Client: Which surface of the target does this nanobody cover?

Consultant: It covers one face of a helix and a neighbouring strand of an S24/S26 family peptidase from Paracholeplasma, where a hydrophobic patch lies between charged side chains. None of these binders has been made or assayed; structures and outcomes alike are computed.

Client: Here is the target sequence: MLKTIIDNDTFFEVVKTELAHNKTVSFKVKGQSMWPFYHDGLTTVLVSSATSLKKYDVVLANYQGKVILHRIIQIQGDSITLRGDATFRKEVVSVKEVFAKVVEHQTKKTIPSNQIRYRFKVWLWVHNPLRKPFIRLRSIK

And the starting nanobody: DVQLVESGGGLVQPGGSLRLSCAASESLASTEFMAWYRQGPGEQRELVAVISFSGHSKYADSVKGRFTISRDNAKNMVYLLMSNLRPEDTAVYYCNRYNDTPWGQGTQVTVSS

The two are predicted to dock like this:
């Protein structure tokens, strides 16, 4: 918990700096909050600046003094609601707190964020009535 | 998989300087972020500095202005120049790709009068 928070702050500052000078930046994700689409220590994401945000984009955002990598589940004006694919709590942030979006990810093969098959799988997961049971079963571990 | 060998540690007096080196067993050309970490006795490993492939770097607040991370992509080397060392900088220092395993043996830095 503490170790992750310390690593998060310093690392994401270099990501912000790199995005200011380059179009995209890649890094390996850490944590379980984006299961089943991202896998801890295995999935690499490619992020770009946070322009043209759409529902179900995965974004980097500042939230309560830390950086999170979560999915947009609702956009209302300047207010963006986020949730991890494997979490239950929602996070509400201003659009100005979103500083990057995922444009592709790779665990085994590269999957662009705009791929229709991927977007359909995301839609199925977000609306799955068994989502919470699946998350709970995985976390019993 | 990637082997990283840290070196350059030692015993130094407060206010002194050391330069740590990290040699990679394979090319770092595809590695976007390299980092130095440290772990003091009974403490958790903490990120000290991170550097992107293009050379942009950031530091933990505890070492800002005193430590400098650099990388030589042609030689597959990463460095940590530590200046104005303090007793609280005493730790085993590790080099790694950001958010990766496994860890090397590290190099011990001891700051003591």
């Amino acid at each position: 918990m503490l170790k992750t928070i310390i690593d998060n702050d310093t690392f994401f500052e270099v990501v912000k700096t790199e995005l200011a000078h380059n179009k995209t930046v890649s890094f390996k994700v850490k944590g379980q909050s984006m299961w089943p689409f991202y896998h801890d220590g295995l999935t690499t994401v490619l992020v770009s600046s946070a322009t043209s945000l759409k529902k179900y984009d995965v974004v980097l955002a500042n939230y309560q003094g830390k950086v999170i990598l979560h999915r947009i589940i609702q956009i209302q004006g300047d207010s963006i609601t986020l949730r991890g694919d494997a979490t239950f709590r929602k996070e509400v942030v201003s659009v100005k707190e979103v500083f990057a979006k995922v444009v592709e990810h790779q665990t085994k093969k590269t999957i662009p964020s705009n791929q229709i098959r991927y977007r359909f799988k995301v839609w199925l997961w977000v609306h799955n009535p068994l989502r919470k049971p699946f998350i709970r079963l995985r976390s019993i571990k | 998989d990637v082997q990283l060998v840290e070196s350059g540690g030692g015993l130094v007096q407060p206010g002194g300087s050391l330069r740590l080196s990290c040699a990679a067993s394979e090319s770092l050309a595809s590695t976007e972020f390299m980092a130095w970490y440290r772990q003091g006795p009974g403490e958790q490993r903490e990120l000290v500095a991170v550097i992107s492939f293009s050379g942009h770097s950031k530091y933990a607040d505890s070492v800002k202005g005193r430590f400098t991370i650099s990388r030589d992509n042609a030689k597959n080397m990463v460095y940590l120049l530590m200046s104005n060392l303090r007793p609280e900088d005493t730790a085993v220092y590790y080099c790694n790709r950001y958010n990766d395993t496994p860890w090397g043996q590290g190099t011990q830095v001891t700051v003591s009068s």

How do they meet?

Consultant: Numbering runs sequentially along each chain, without an antibody scheme. The binder's Phe33 in CDR1 and Val50 in CDR2 cover the target's Phe11 and Val14. CDR2 residues Ser52, Ser54 and His56 hydrogen-bond to target Glu18, while Asn99 and Asp100 in CDR3 meet target Lys28. Each variant is compared with the reference, meaning the best design so far, initially this one.

Client: What does Glu32Met do in CDR1?

Consultant: It is predicted to bind worse. Glu32 sits near the target's Glu18, so removing its negative charge might seem helpful. However, the variant cannot be placed reliably on the target, leaving no contacts to explain the loss.

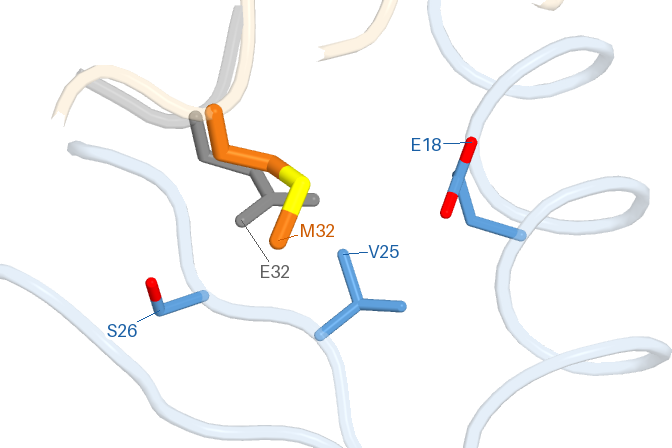
Glu32Met near target Glu18, Val25 and Ser26, with the old side chain gray, the new one orange and target residues blue. In every panel, a dashed line is a polar contact in that particular model; only those that persist from model to model count as bonds in the text.

Client: And Asn99Lys in CDR3?

Consultant: That variant is predicted to bind far worse. Asn99 hydrogen-bonds to the backbone of target Lys28 and rests against Lys30. No dependable binding arrangement emerges with lysine, plausibly because it brings a positive charge toward those target lysines.

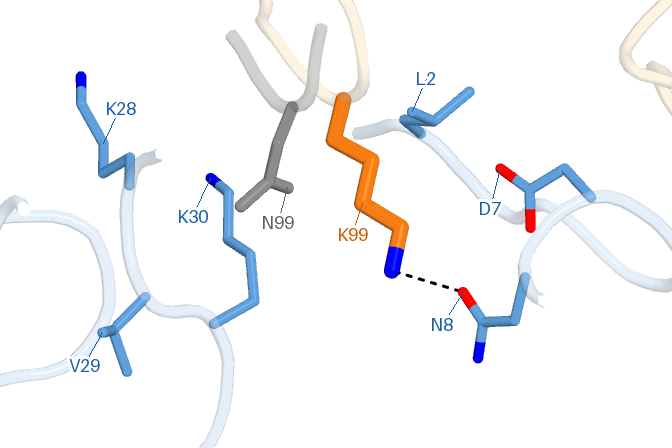
Asn99Lys with nearby target residues, including Lys28, Val29 and Lys30.

Client: How does Ser52Asp fare in CDR2?

Consultant: It is predicted to bind much worse. The binder's small serine touches target Glu18 and hydrogen-bonds to it. Aspartate would put a larger, negative group beside that carboxylate, though repulsion is only an inference because the variant's placement is uncertain.

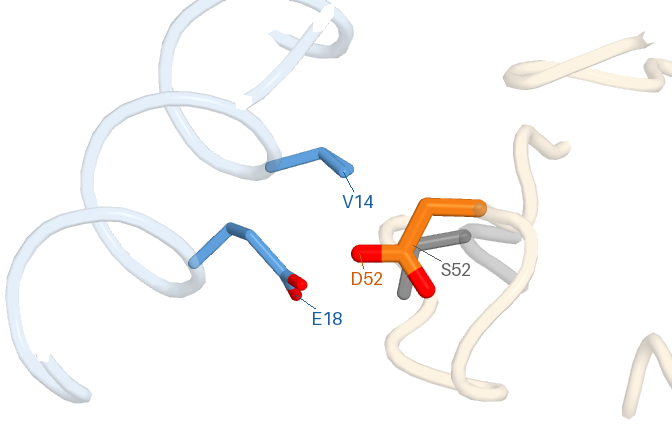
Ser52Asp beside target Val14 and Glu18.

Client: What about Ser52Arg/Asp100Tyr?

Consultant: The pair is predicted to bind far worse, so the starting design remains the reference. The edits replace the serine bonded to target Glu18 and the aspartate forming a salt bridge with target Lys28, and no trustworthy complex results. Arginine may be too bulky despite its complementary charge, but this variant alone cannot assign blame.

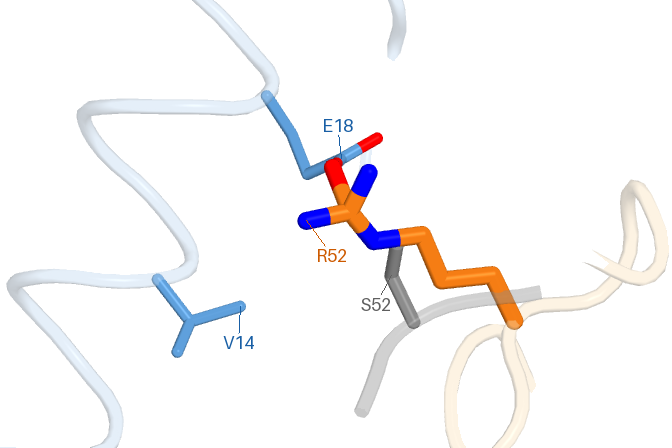
Ser52Arg beside target Val14 and Glu18.

Client: What happens with Ser52Ala/Lys58Gly, both in CDR2?

Consultant: This variant is predicted to bind better and becomes the reference. Ala52 still touches target Glu18, without the hydrogen bond. Where Lys58 lies against target Glu13 and Val14, glycine only grazes Thr10 and Val14. Elsewhere, binder Asn99 gains contact with target Lys28, and framework Leu47 leaves target Asp7. Smaller side chains may let CDR2 settle more comfortably against the helix, although neither edit can take the credit alone.

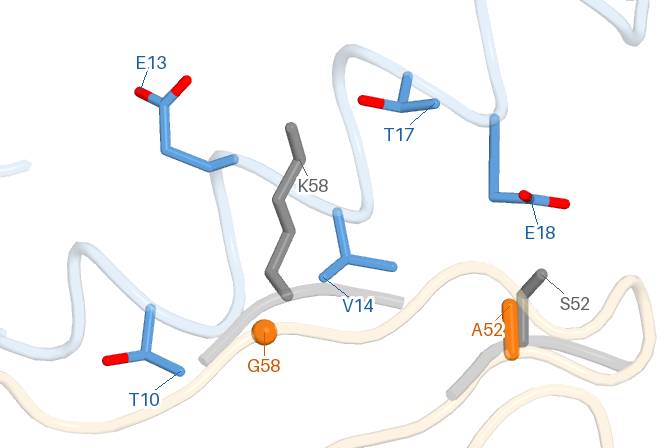
Ser52Ala/Lys58Gly along target Thr10, Glu13, Val14, Thr17 and Glu18.

Client: And Asp100Tyr by itself on that reference?

Consultant: It is predicted to bind better, and the edit is carried forward. The salt bridge to target Lys28 gives way to tyrosine lying against the same residue. An aromatic ring can cover lysine's hydrocarbon stem, which may be worth more in this setting than a charge pair competing with water. The result also points toward arginine as the problem in Ser52Arg/Asp100Tyr.

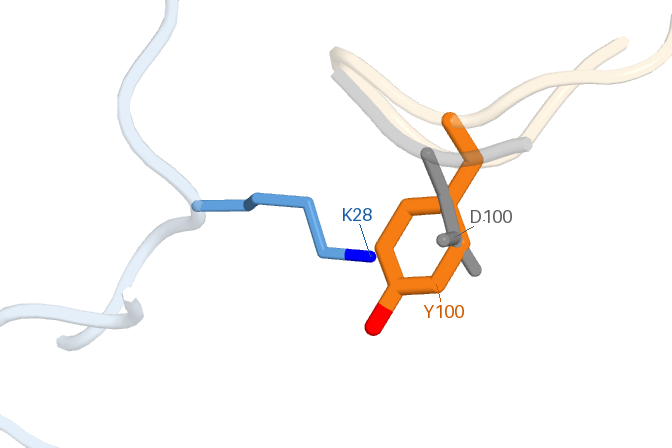
Asp100Tyr next to target Lys28.

Client: What comes of Phe33Gln/Val50Leu?

Consultant: Together they are predicted to bind worse. Phe33 reaches target Phe11, Val14, Val25 and Phe27, whereas glutamine keeps only Phe11. Leu50 touches target Thr10, Phe11 and Val14, just as valine does. Binder Thr31 gains contacts along the target strand, including a backbone hydrogen bond with Ser26, but binder Tyr59 loses its bond to Thr10 and Asn99 its packing against Lys28. A polar amide on the hydrophobic patch is a plausible cost, though leucine's bulk could also matter.

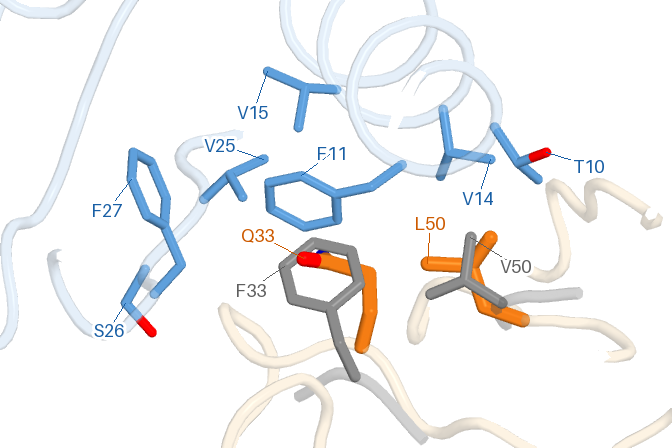
Phe33Gln/Val50Leu facing the target patch around Phe11, Val14, Val25 and Phe27.

Client: What if Ala52Ser puts the serine back?

Consultant: Predicted binding is about the same, so alanine stays. Serine restores the hydrogen bond to target Glu18 with no evident benefit. That suggests Lys58Gly supplies the gain in Ser52Ala/Lys58Gly.

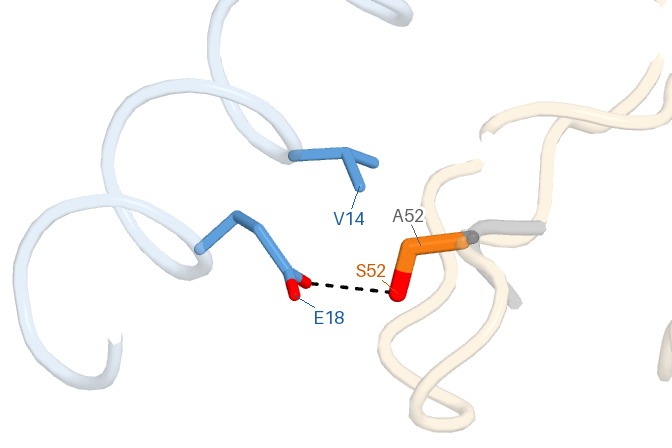
Ala52Ser beside target Val14 and Glu18.

Client: How does Glu32Gln compare?

Consultant: It is predicted to bind about as well as the reference and is not kept. Glu32 here hydrogen-bonds to target Ser26 while sitting near Glu18. Glutamine removes the like-charge pairing, bonds to both the side chain and backbone of Ser26, and touches target Val25. Those contacts look more favorable, so they do not explain the unchanged outcome.

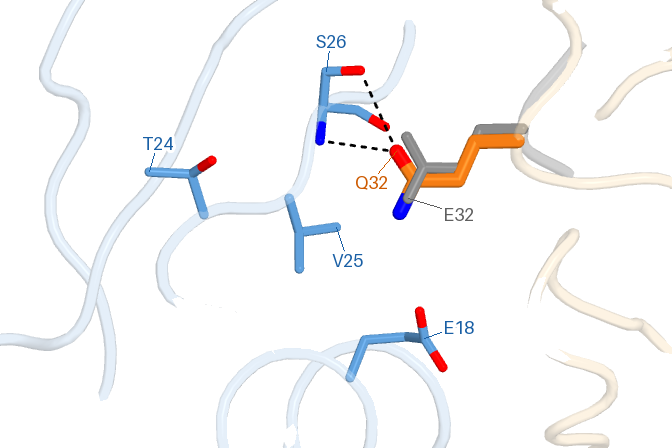
Glu32Gln among target Glu18, Thr24, Val25 and Ser26.

Client: And Glu32Phe/His56Arg?

Consultant: The variant is predicted to bind much like the reference, and neither edit is adopted. Phe32 trades the bond to target Ser26 for contact with Glu18 and Val25. Arg56 keeps histidine's contacts with target Thr17 and His21 and makes a salt bridge to Glu18 in place of a hydrogen bond. The cost of stripping water from those charges may cancel the gain, or the edits may offset each other.

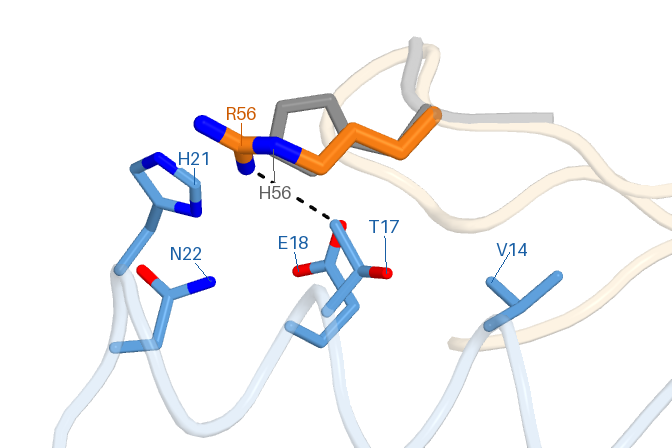
His56Arg with target residues including Thr17, Glu18 and His21.

Client: What does Phe33Ile do?

Consultant: It is predicted to bind better, giving a new reference. Isoleucine keeps target Phe11 and Val25 but gives up Val14 and Phe27, and the nanobody shifts. Binder Thr31 now lies against target Thr24 and Val25 and forms a backbone-to-backbone hydrogen bond with Ser26, while binder Glu32 is no longer close to Glu18. A smaller side chain may let CDR1 approach the strand. The Gln33 variant gains the same Thr31 contacts, so staying hydrophobic probably matters too.

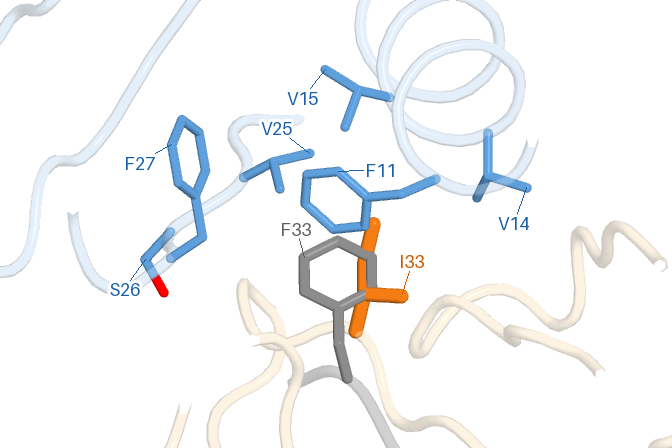
Phe33Ile facing the target patch around Phe11, Val14, Val25 and Phe27.

Client: What about Ala29Pro/Phe53Tyr?

Consultant: Binding is predicted to be essentially unchanged, and the reference stands. These CDR1 and CDR2 positions make no persistent contact with the target before or after editing. Binder Ile33 picks up target Val14, to no apparent advantage.

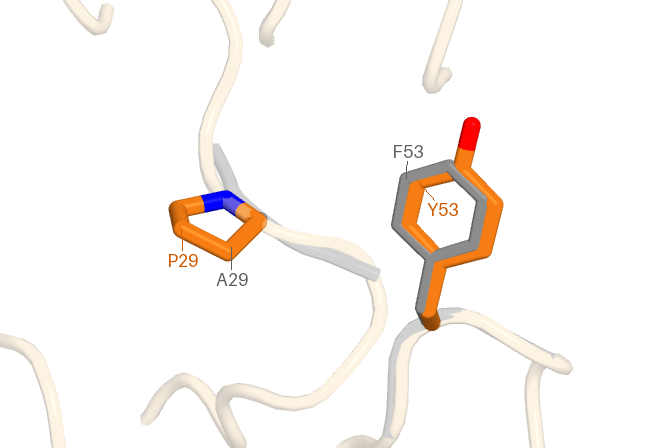
Ala29Pro/Phe53Tyr, with no target residue near enough to be drawn.

Client: How about Ser54Gly/Asn99Ser?

Consultant: This pair is predicted to bind about equally well and is not carried forward. Gly54 loses serine's hydrogen bond to target Glu18, and binder His56 loses both its own bond to Glu18 and its contact with His21. Ser99 still touches target Lys28 and bonds to its backbone, but no longer reaches Lys30. The bonds around Glu18 seem dispensable, unless Ser99 compensates for them.

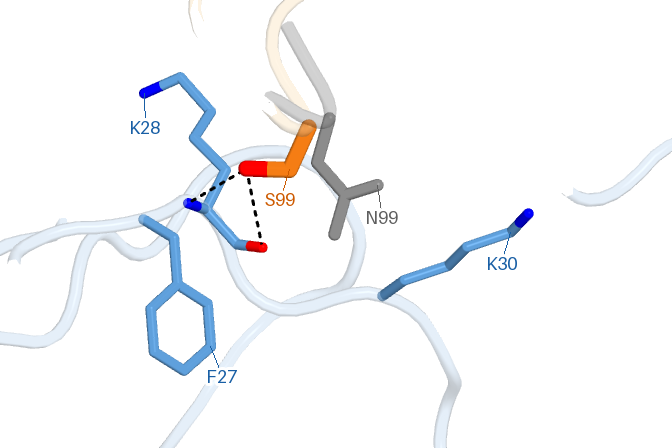
Asn99Ser near target Phe27, Lys28 and Lys30.

Client: What does Ala52Ser do now that Ile33 is present?

Consultant: Again, predicted binding stays level, and alanine remains. Both residues touch target Glu18, and serine adds a hydrogen bond. That bond may merely replace those each partner would otherwise make with water.

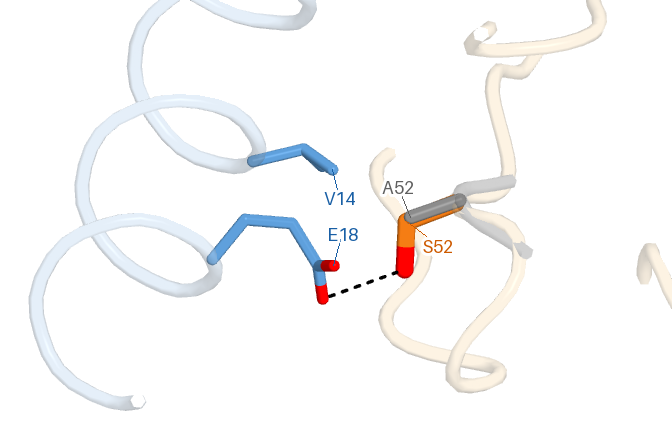
Ala52Ser with target Val14 and Glu18.

Client: And Ala29Pro alone?

Consultant: It is predicted to bind neither better nor worse, so it is left out. Neither residue engages the target consistently. Binder Leu47 gains contact with target Asn8 while binder Tyr98 loses its hydrogen bond there. Any stiffening of CDR1 by proline brings no visible benefit.

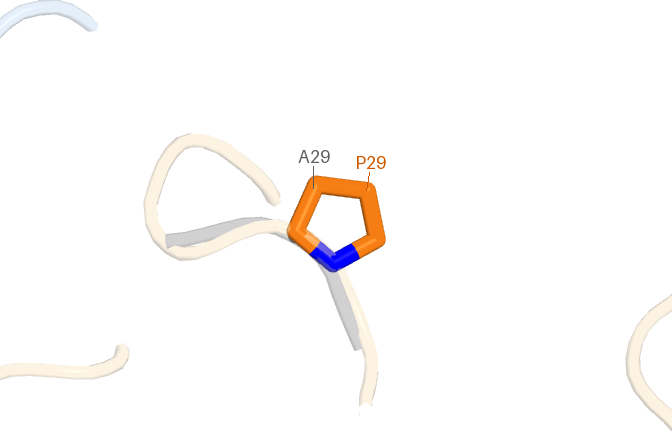
Ala29Pro, with no target residue close enough to show.

Client: What is the result of Glu32Asp/Tyr100Asp?

Consultant: It is predicted to bind about the same, leaving the reference in place. Asp32 hydrogen-bonds to target Ser26, which Glu32 now only brushes, and Asp100 exchanges tyrosine's packing for the salt bridge with target Lys28. Given the earlier gain from tyrosine, Asp32 may offset its removal, or tyrosine may matter less after the nanobody's shift.

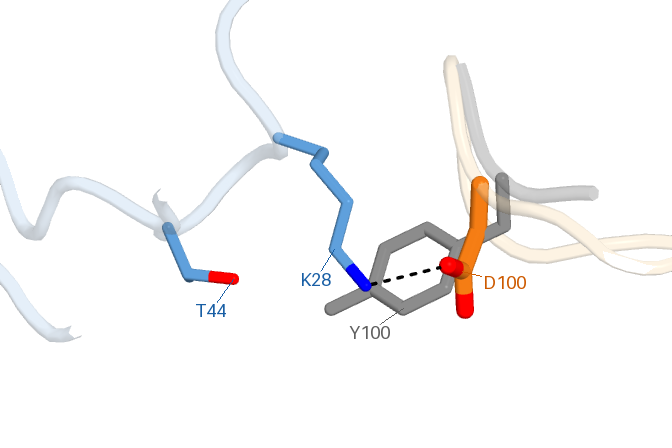
Tyr100Asp near target Lys28 and Thr44.

Client: How does Ile33Phe/Ala52Leu fare?

Consultant: That combination is predicted to bind far worse and is dropped. Phe33 adds target Val14 and Val15 to isoleucine's contacts, and Leu52 touches Val14 as well as Glu18, but binder Leu47 and Val50 both lose target Thr10. Undoing Phe33Ile probably accounts for part of the loss, and leucine may wedge CDR2 away from part of the helix. Extra contacts at the edited positions need not mean a better overall fit.

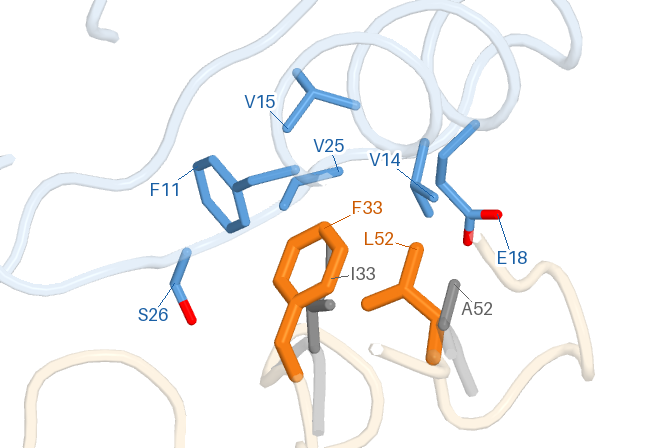
Ile33Phe/Ala52Leu among target residues including Phe11, Val14, Val15, Glu18 and Val25.

Client: Which design is best overall?

Consultant: The one carrying Phe33Ile/Ser52Ala/Lys58Gly/Asp100Tyr. It is predicted to bind far better than the start, and its interface is modelled with confidence, although framework Arg38 sits near a like charge, target Lys3.

Its sequence is: DVQLVESGGGLVQPGGSLRLSCAASESLASTEIMAWYRQGPGEQRELVAVIAFSGHSGYADSVKGRFTISRDNAKNMVYLLMSNLRPEDTAVYYCNRYNYTPWGQGTQVTVSS

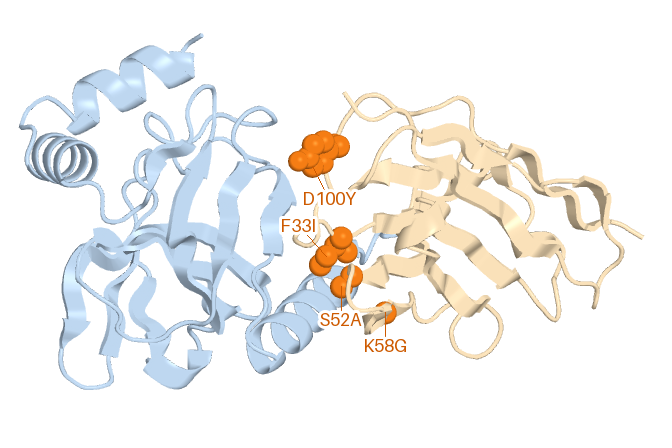
The whole final complex, with the target pale blue, the binder pale orange and the side chains changed by Phe33Ile/Ser52Ala/Lys58Gly/Asp100Tyr as orange spheres.

Client: So what does this target want from a binder?

Consultant: The predictions favor compact hydrophobic cover for target Phe11, Val14 and Val25, supplied by binder Ile33, Val50 and Tyr98, with isoleucine preferred to phenylalanine at 33. Alongside it, binder Thr31 and Asn99 hydrogen-bond to the target backbone at Ser26 and Lys28. Position 99 suits a small, neutral polar side chain, and tyrosine at 100 suits target Lys28, though its advantage may depend on context.

Against the helix, they favor small CDR2 residues: alanine or serine at 52, and apparently glycine at 58. Binder Ser54 and His56 bond to target Glu18, but adding polar bonds there brings no clear gain, and no replacement tried at binder position 32 shows a clear benefit. The predictions argue against methionine at 32, lysine at 99 and aspartate at 52, and, less certainly because the edits come in pairs, against bulky residues at 52 or a polar one at 33.